Side-chain recognition of a MazG-like protein by a minibinder

The target, a MazG-like family protein from a Bacillota bacterium: MAFQGSVGSTEKEVVSRVDIARNIKTIEWLKTELIGGLSSLFKGMLKNSDELIADSLANIVVGCYLLGKRLGLPYGALDEKVAEKVKANLEQGHEIEAWYGDFSLLKRYLTGRKT

The starting design, a 65-residue minibinder: MTRREQAEWLEEAFSGLQEMLASSLEEHADVIGPEERAEMLSSPRSKSQDTLDEAYALAEEEEAQ

Folding the sequences together gives this model.
Amino acid sequence: MAFQGSVGSTEKEVVSRVDIARNIKTIEWLKTELIGGLSSLFKGMLKNSDELIADSLANIVVGCYLLGKRLGLPYGALDEKVAEKVKANLEQGHEIEAWYGDFSLLKRYLTGRKT
Amino acid sequence: MTRREQAEWLEEAFSGLQEMLASSLEEHADVIGPEERAEMLSSPRSKSQDTLDEAYALAEEEEAQ
């Protein structure tokens, strides 16, 4: 038995290049979905279409979670980041909060929903 | 902001995003073939053009008033 210096490479060598290629393609596809989602959202706003607005926003949110996961950000970690951003804007006194209380309303909604 | 100014802003934004996507896809040309890259570029470009068509139609209506 000859020394090869290949310690620790066996499972990585079994990992398919197909898996790596598929991950890259998935990330690029999700980028196309997010750009398309923004385009459709703006169209919904221009047409005052509540259905298109809601559908586009939902597609963007789903796309953000899936892209995060492909990039190594677990779904729960993204949820934590969203909560951190809402809290930071509340503490900094953002004008949207001063005008509408929308960060407070969003925080209340996020805290009240099941995870 | 006028409807035309909004349409022009959207057009510049979509053009920039499309260029970034094209560059990203080209960097992965070893994994994603040219036909698949063209398809991936085509979908968001088509949706963006539909939105721009609507935006400029609204701008024309506003200016006709």

The site is a helical surface of the target running from Ala21 to Lys47. Ile24, Glu28 and several lysines lie toward one end, Thr32, Ile35, Gly36 and Ser39 in the middle, and Phe42, Lys43 and Leu46 toward the other end. The binder covers it with two helices and the loop between them.

All structures and binding effects here are computed, and none has been tested by experiment. Each round mutates the reference, the best design so far, which is initially the starting design.

Round 1. Leu25 to Arg: a worse binder, by prediction. Leu25, in the binder's first helix, rests against target Glu28. Arginine might seem a natural partner for that acid, but the model cannot place the variant with confidence, so the cause is uncertain. The leucine stays.

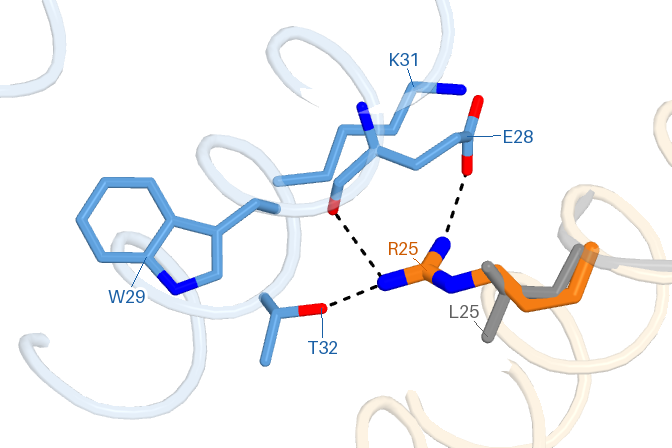
Leu25 to Arg near target Glu28, Trp29, Lys31 and Thr32, with the old side chain gray, the new one orange and target residues blue. Dashes in these pictures mark polar contacts in a single prediction; some don't hold up in repeat predictions, and the text doesn't count them.

Round 2. When His28 to Asn and Lys47 to Ser are applied together, binding should strengthen. In the first helix, His28 touches target Ile24 and Glu28, whereas Asn28 touches only Ile24. In the second, Lys47 lies against target Gly36, whereas Ser47 forms side-chain and backbone hydrogen bonds with target Ser39. Binder Thr51 gains another bond to Ser39, Ser48 exchanges its side-chain bond for a backbone one, and Met40 meets target Thr32. The richer network around Ser39 is a plausible cause, although neither mutation is tested alone. Both enter the reference.

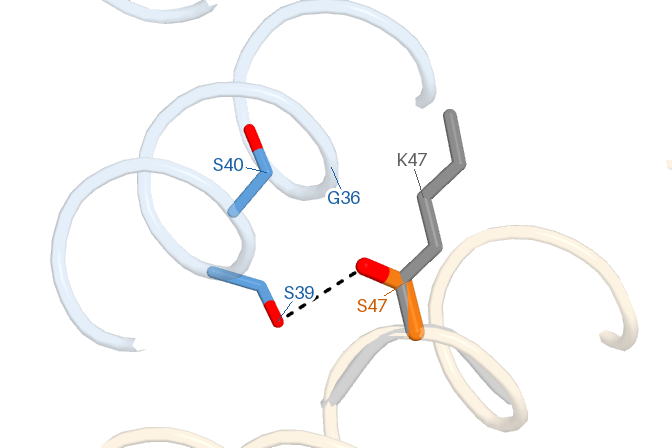
Lys47 to Ser, with target Gly36, Ser39 and Ser40.

Round 3. Pro44 to Val is likely neutral for binding, relative to the reference. Both residues sit in the second helix against target Thr32 and Ile35. A compact nonpolar side chain appears sufficient, with or without the ring. Proline is retained.

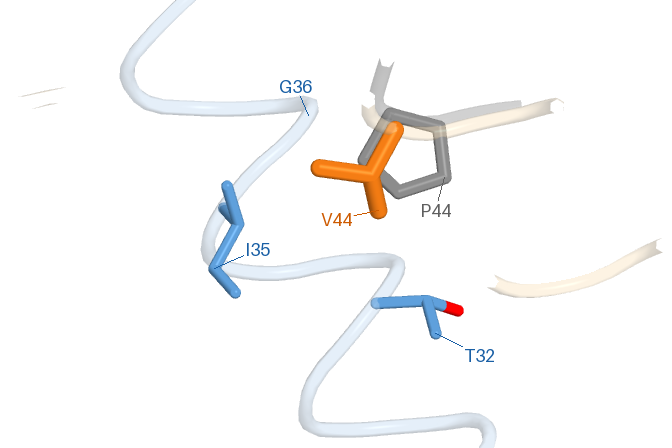
Pro44 to Val, with target Thr32, Ile35 and Gly36.

Round 4. Here Glu27 to Arg and Ser47 to Lys are examined together. Predicted binding is diminished. Position 27, in the first helix, makes no lasting target contact with either side chain. Lys47 returns to target Gly36, and the bonds to target Ser39 gained in round 2 disappear, as does the Met40 contact with target Thr32. Since Asn28 is still present, this points toward a small hydroxyl residue at 47, though Arg27 may share in the loss. Neither mutation is kept.

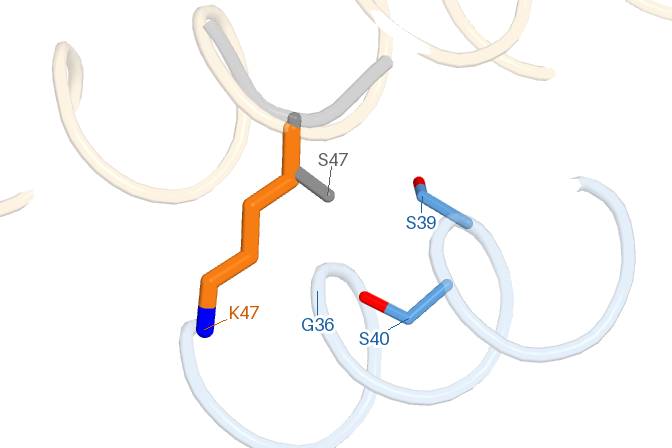
Ser47 to Lys, with target Gly36, Ser39 and Ser40.

Round 5. The Ser24 to Glu variant seemingly has a lower modeled affinity than the reference. From the first helix, Ser24 hydrogen-bonds to both Glu28 and Lys31 of the target. Glutamate forms a salt bridge with the lysine but brings its negative charge close to Glu28. A neutral hydroxyl can serve an acid and a base at once, which probably explains the preference. Serine remains.

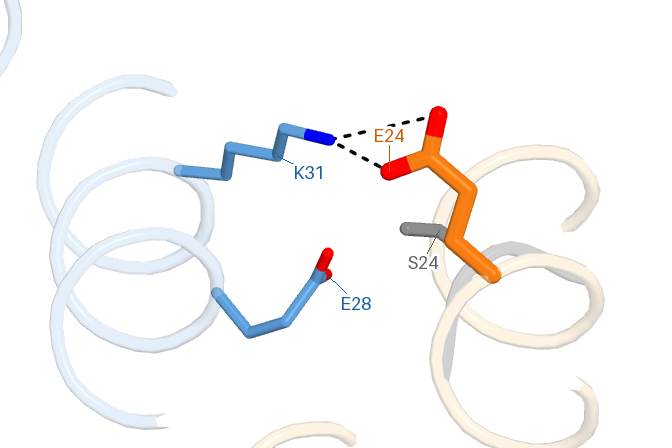
Ser24 to Glu, with target Glu28 and Lys31.

Round 6. Relative to the reference, Asn28 to Phe seems to disfavor complex formation in the model. The ring keeps the contact with target Ile24 and also reaches target Glu28, as the original histidine did. A bulky nonpolar group may be a poor neighbor for that carboxylate, so the added contact need not be useful. Asparagine is kept.

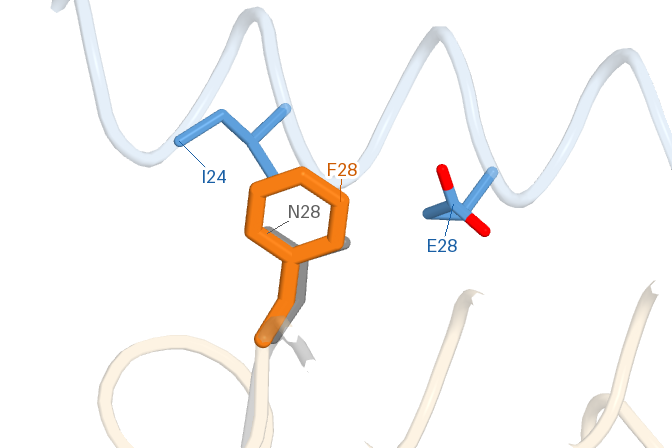
Asn28 to Phe, with target Ile24 and Glu28.

Round 7. Thr51 to Val with Glu54 to Gln: a weaker binder is predicted. Both lie in the second helix. Thr51 bonds to the backbone and side chain of target Ser39 and touches Phe42 and Lys43. Valine, similar in shape but lacking the hydroxyl, keeps only Lys43. Position 54 shifts from target Leu46 and Lys47 to Lys43.

Binder Ser47 also loses its bonds to Ser39, while Ser48 reverts to a side-chain bond. A new salt bridge from binder Asp50 to target Lys43, and a contact from Leu21 to target Lys31, evidently do not compensate. The disrupted network is a likely cause, but the two mutations cannot be separated. Both are dropped.

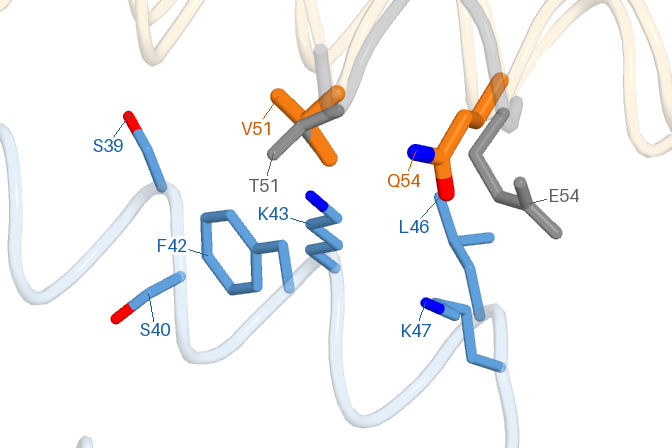
Thr51 to Val and Glu54 to Gln, with target Ser39, Ser40, Phe42, Lys43, Leu46 and Lys47.

Round 8. When Glu54 to Val is applied, the interaction with the target should strengthen. The glutamate lies against target Leu46 and Lys47 without forming a salt bridge. Valine keeps both contacts and adds Lys43. The leucine and the hydrocarbon stems of the two lysines probably act as a nonpolar patch, despite the charged tips nearby. Val54 joins the reference.

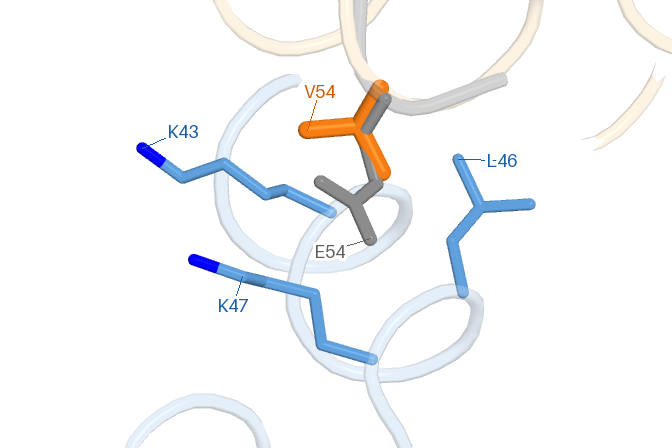
Glu54 to Val, with target Lys43, Leu46 and Lys47.

Round 9. Ser43 to Arg is likely to leave binding about where it is. The serine, in the second helix, has no persistent target contact. Arginine reaches target Trp29 and forms a salt bridge with Glu33. The cost of desolvating and ordering a long charged side chain may cancel those gains. The reference keeps serine.

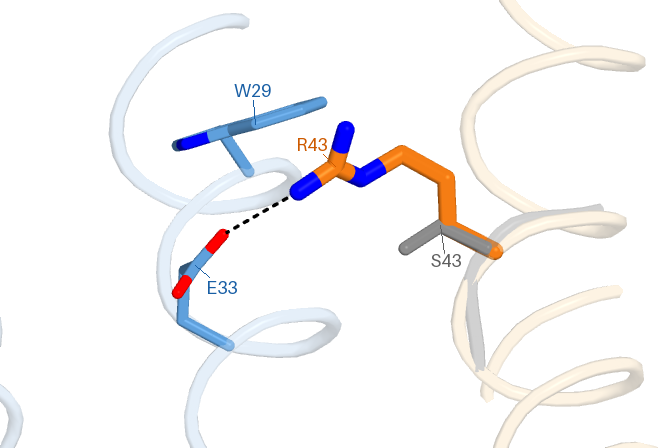
Ser43 to Arg, with target Trp29 and Glu33.

Round 10. Here Arg3 to Lys is examined, and computed binding is essentially unaffected. Near the start of the first helix, neither side chain engages the target steadily, and the charge is conserved. Arginine stays.

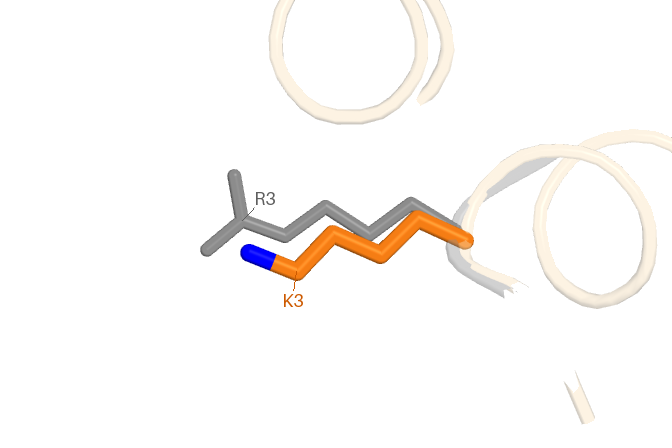
Arg3 to Lys, with no target residue near enough to be drawn.

Round 11. Compared with the reference, the Leu17 to Ile variant appears to have a lower predicted affinity. Both isomers touch target Ile35 from the first helix, so the contacts do not explain the difference. Isoleucine branches closer to the backbone and may fit the helix or the interface less well. Leucine is retained.

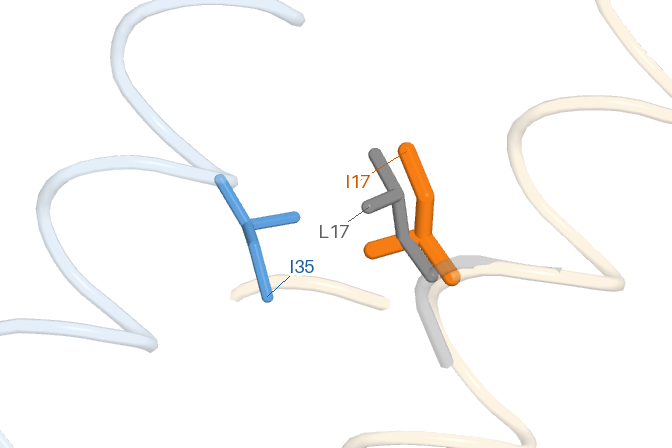
Leu17 to Ile, with target Ile35.

Round 12. Relative to the reference, Phe14 to Asn seems in the model to disfavor complex formation strongly. Phe14 extends from the first helix onto target Ser39 and Phe42, while asparagine holds no stable contact. Binder Pro44 also loses target Ile35, and Ser47 loses its side-chain bond to Ser39. The ring apparently both covers nonpolar surface and supports the contacts of the second helix. It stays.

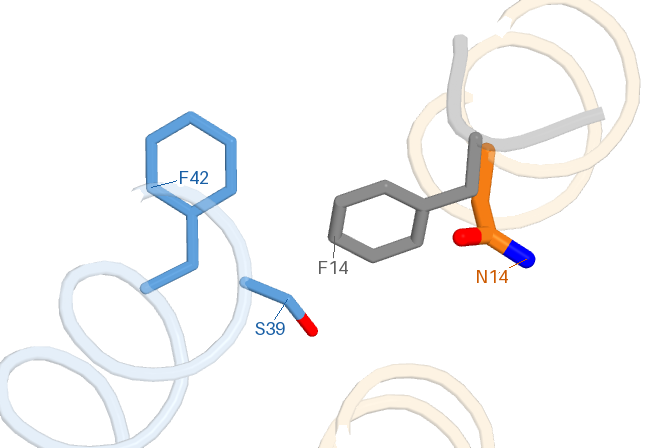
Phe14 to Asn, with target Ser39 and Phe42.

Round 13. Ala55 to Asp: a much worse binder, according to the prediction. Ala55, in the second helix, only grazes target Leu46. The aspartate variant yields no reliable bound arrangement, so any explanation is tentative. A larger, charged group may be hard to accommodate beside the leucine, or may disturb the binder's own fold. Alanine remains.

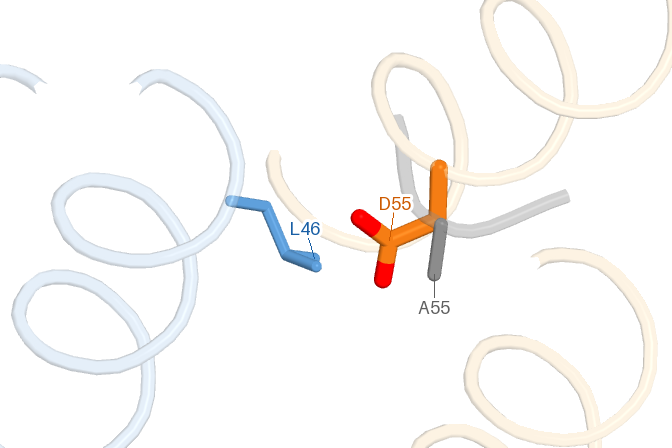
Ala55 to Asp, with target Leu46.

Round 14. When Met40 to Ile is applied, binding should weaken. In the reference, this second-helix methionine lightly brushes target Lys25, Glu28, Trp29 and Thr32. Isoleucine settles against Glu28 alone, and binder Leu21 picks up target Lys31. The shorter, branched side chain may follow this surface less well than flexible methionine. The mutation is not kept.

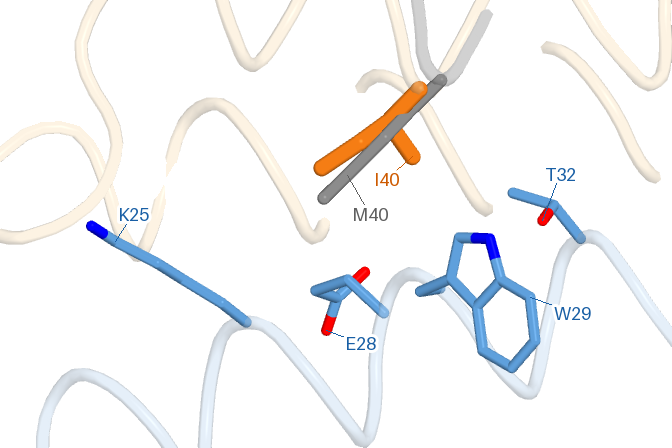
Met40 to Ile, with target Lys25, Glu28, Trp29 and Thr32.

Round 15. Met40 to Lys is likely to be severely detrimental to binding. Lysine has the reach that isoleucine lacks and lies against target Glu28, Trp29 and Thr32, but it forms no salt bridge. Its charge may be partly buried without a partner. Together, the two variants suggest that the position needs a side chain both long and uncharged. Methionine stays.

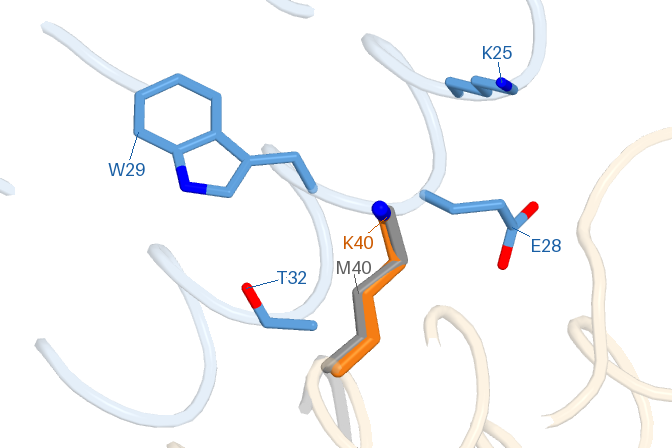
Met40 to Lys, with target Lys25, Glu28, Trp29 and Thr32.

Round 16. Here Leu10 to Met is examined. Predicted binding is enhanced. Both residues meet target Phe42 from the first helix, so no new partner accounts for the gain. The flexible, sulfur-containing chain may simply fit the aromatic ring more closely. Met10 is adopted.

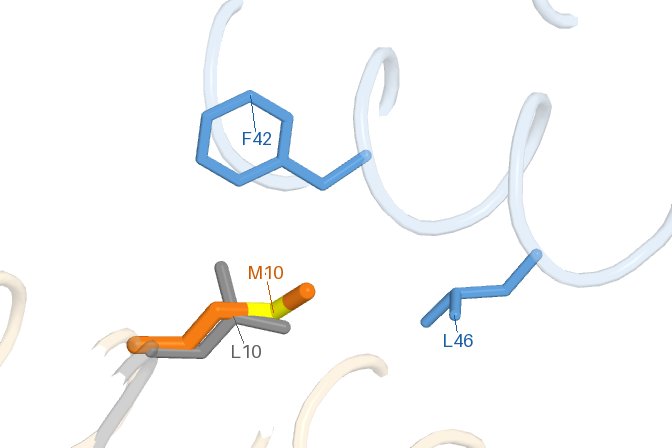
Leu10 to Met, with target Phe42 and Leu46.

The best design overall carries Leu10 to Met, His28 to Asn, Lys47 to Ser and Glu54 to Val. It is predicted to bind far better than the starting design, and its interface is modeled with confidence.

The final sequence: MTRREQAEWMEEAFSGLQEMLASSLEENADVIGPEERAEMLSSPRSSSQDTLDVAYALAEEEEAQ

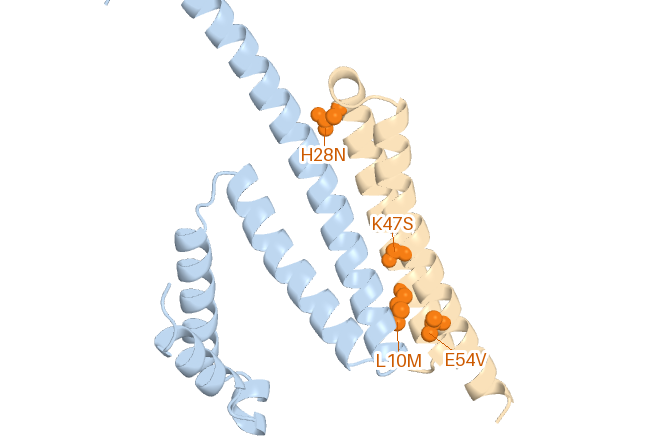
The final complex, with the target pale blue, the binder pale orange and the side chains that differ from the start as orange spheres.

The predictions favor a binder that surrounds target Ser39 with small hydroxyl residues, here Ser47, Ser48 and Thr51, and covers the surface on either side with nonpolar groups. On one side, binder Phe14 and Met10 meet target Phe42, while Val54 and Leu58 meet Leu46. On the other, binder Leu17, Leu21 and a compact residue at 44 cover target Thr32 and Ile35, and long, uncharged Met40 reaches Trp29. Around target Glu28, the models favor neutral binder residues: Ser24, Leu25 and Asn28. The binder's Glu36 supplies a salt bridge to target Lys25, although its contribution is untested.

The predictions argue most strongly against replacing the binder's Phe14 with a small polar residue, or placing lysine at 40 or aspartate at 55. They also disfavor glutamate at 24, arginine at 25, phenylalanine at 28, isoleucine at 17 or 40, and mutations that thin the bonding to target Ser39. Although the site is rich in charged residues, its modeled preference is for well-fitted nonpolar contacts and neutral hydrogen bonds over added charge.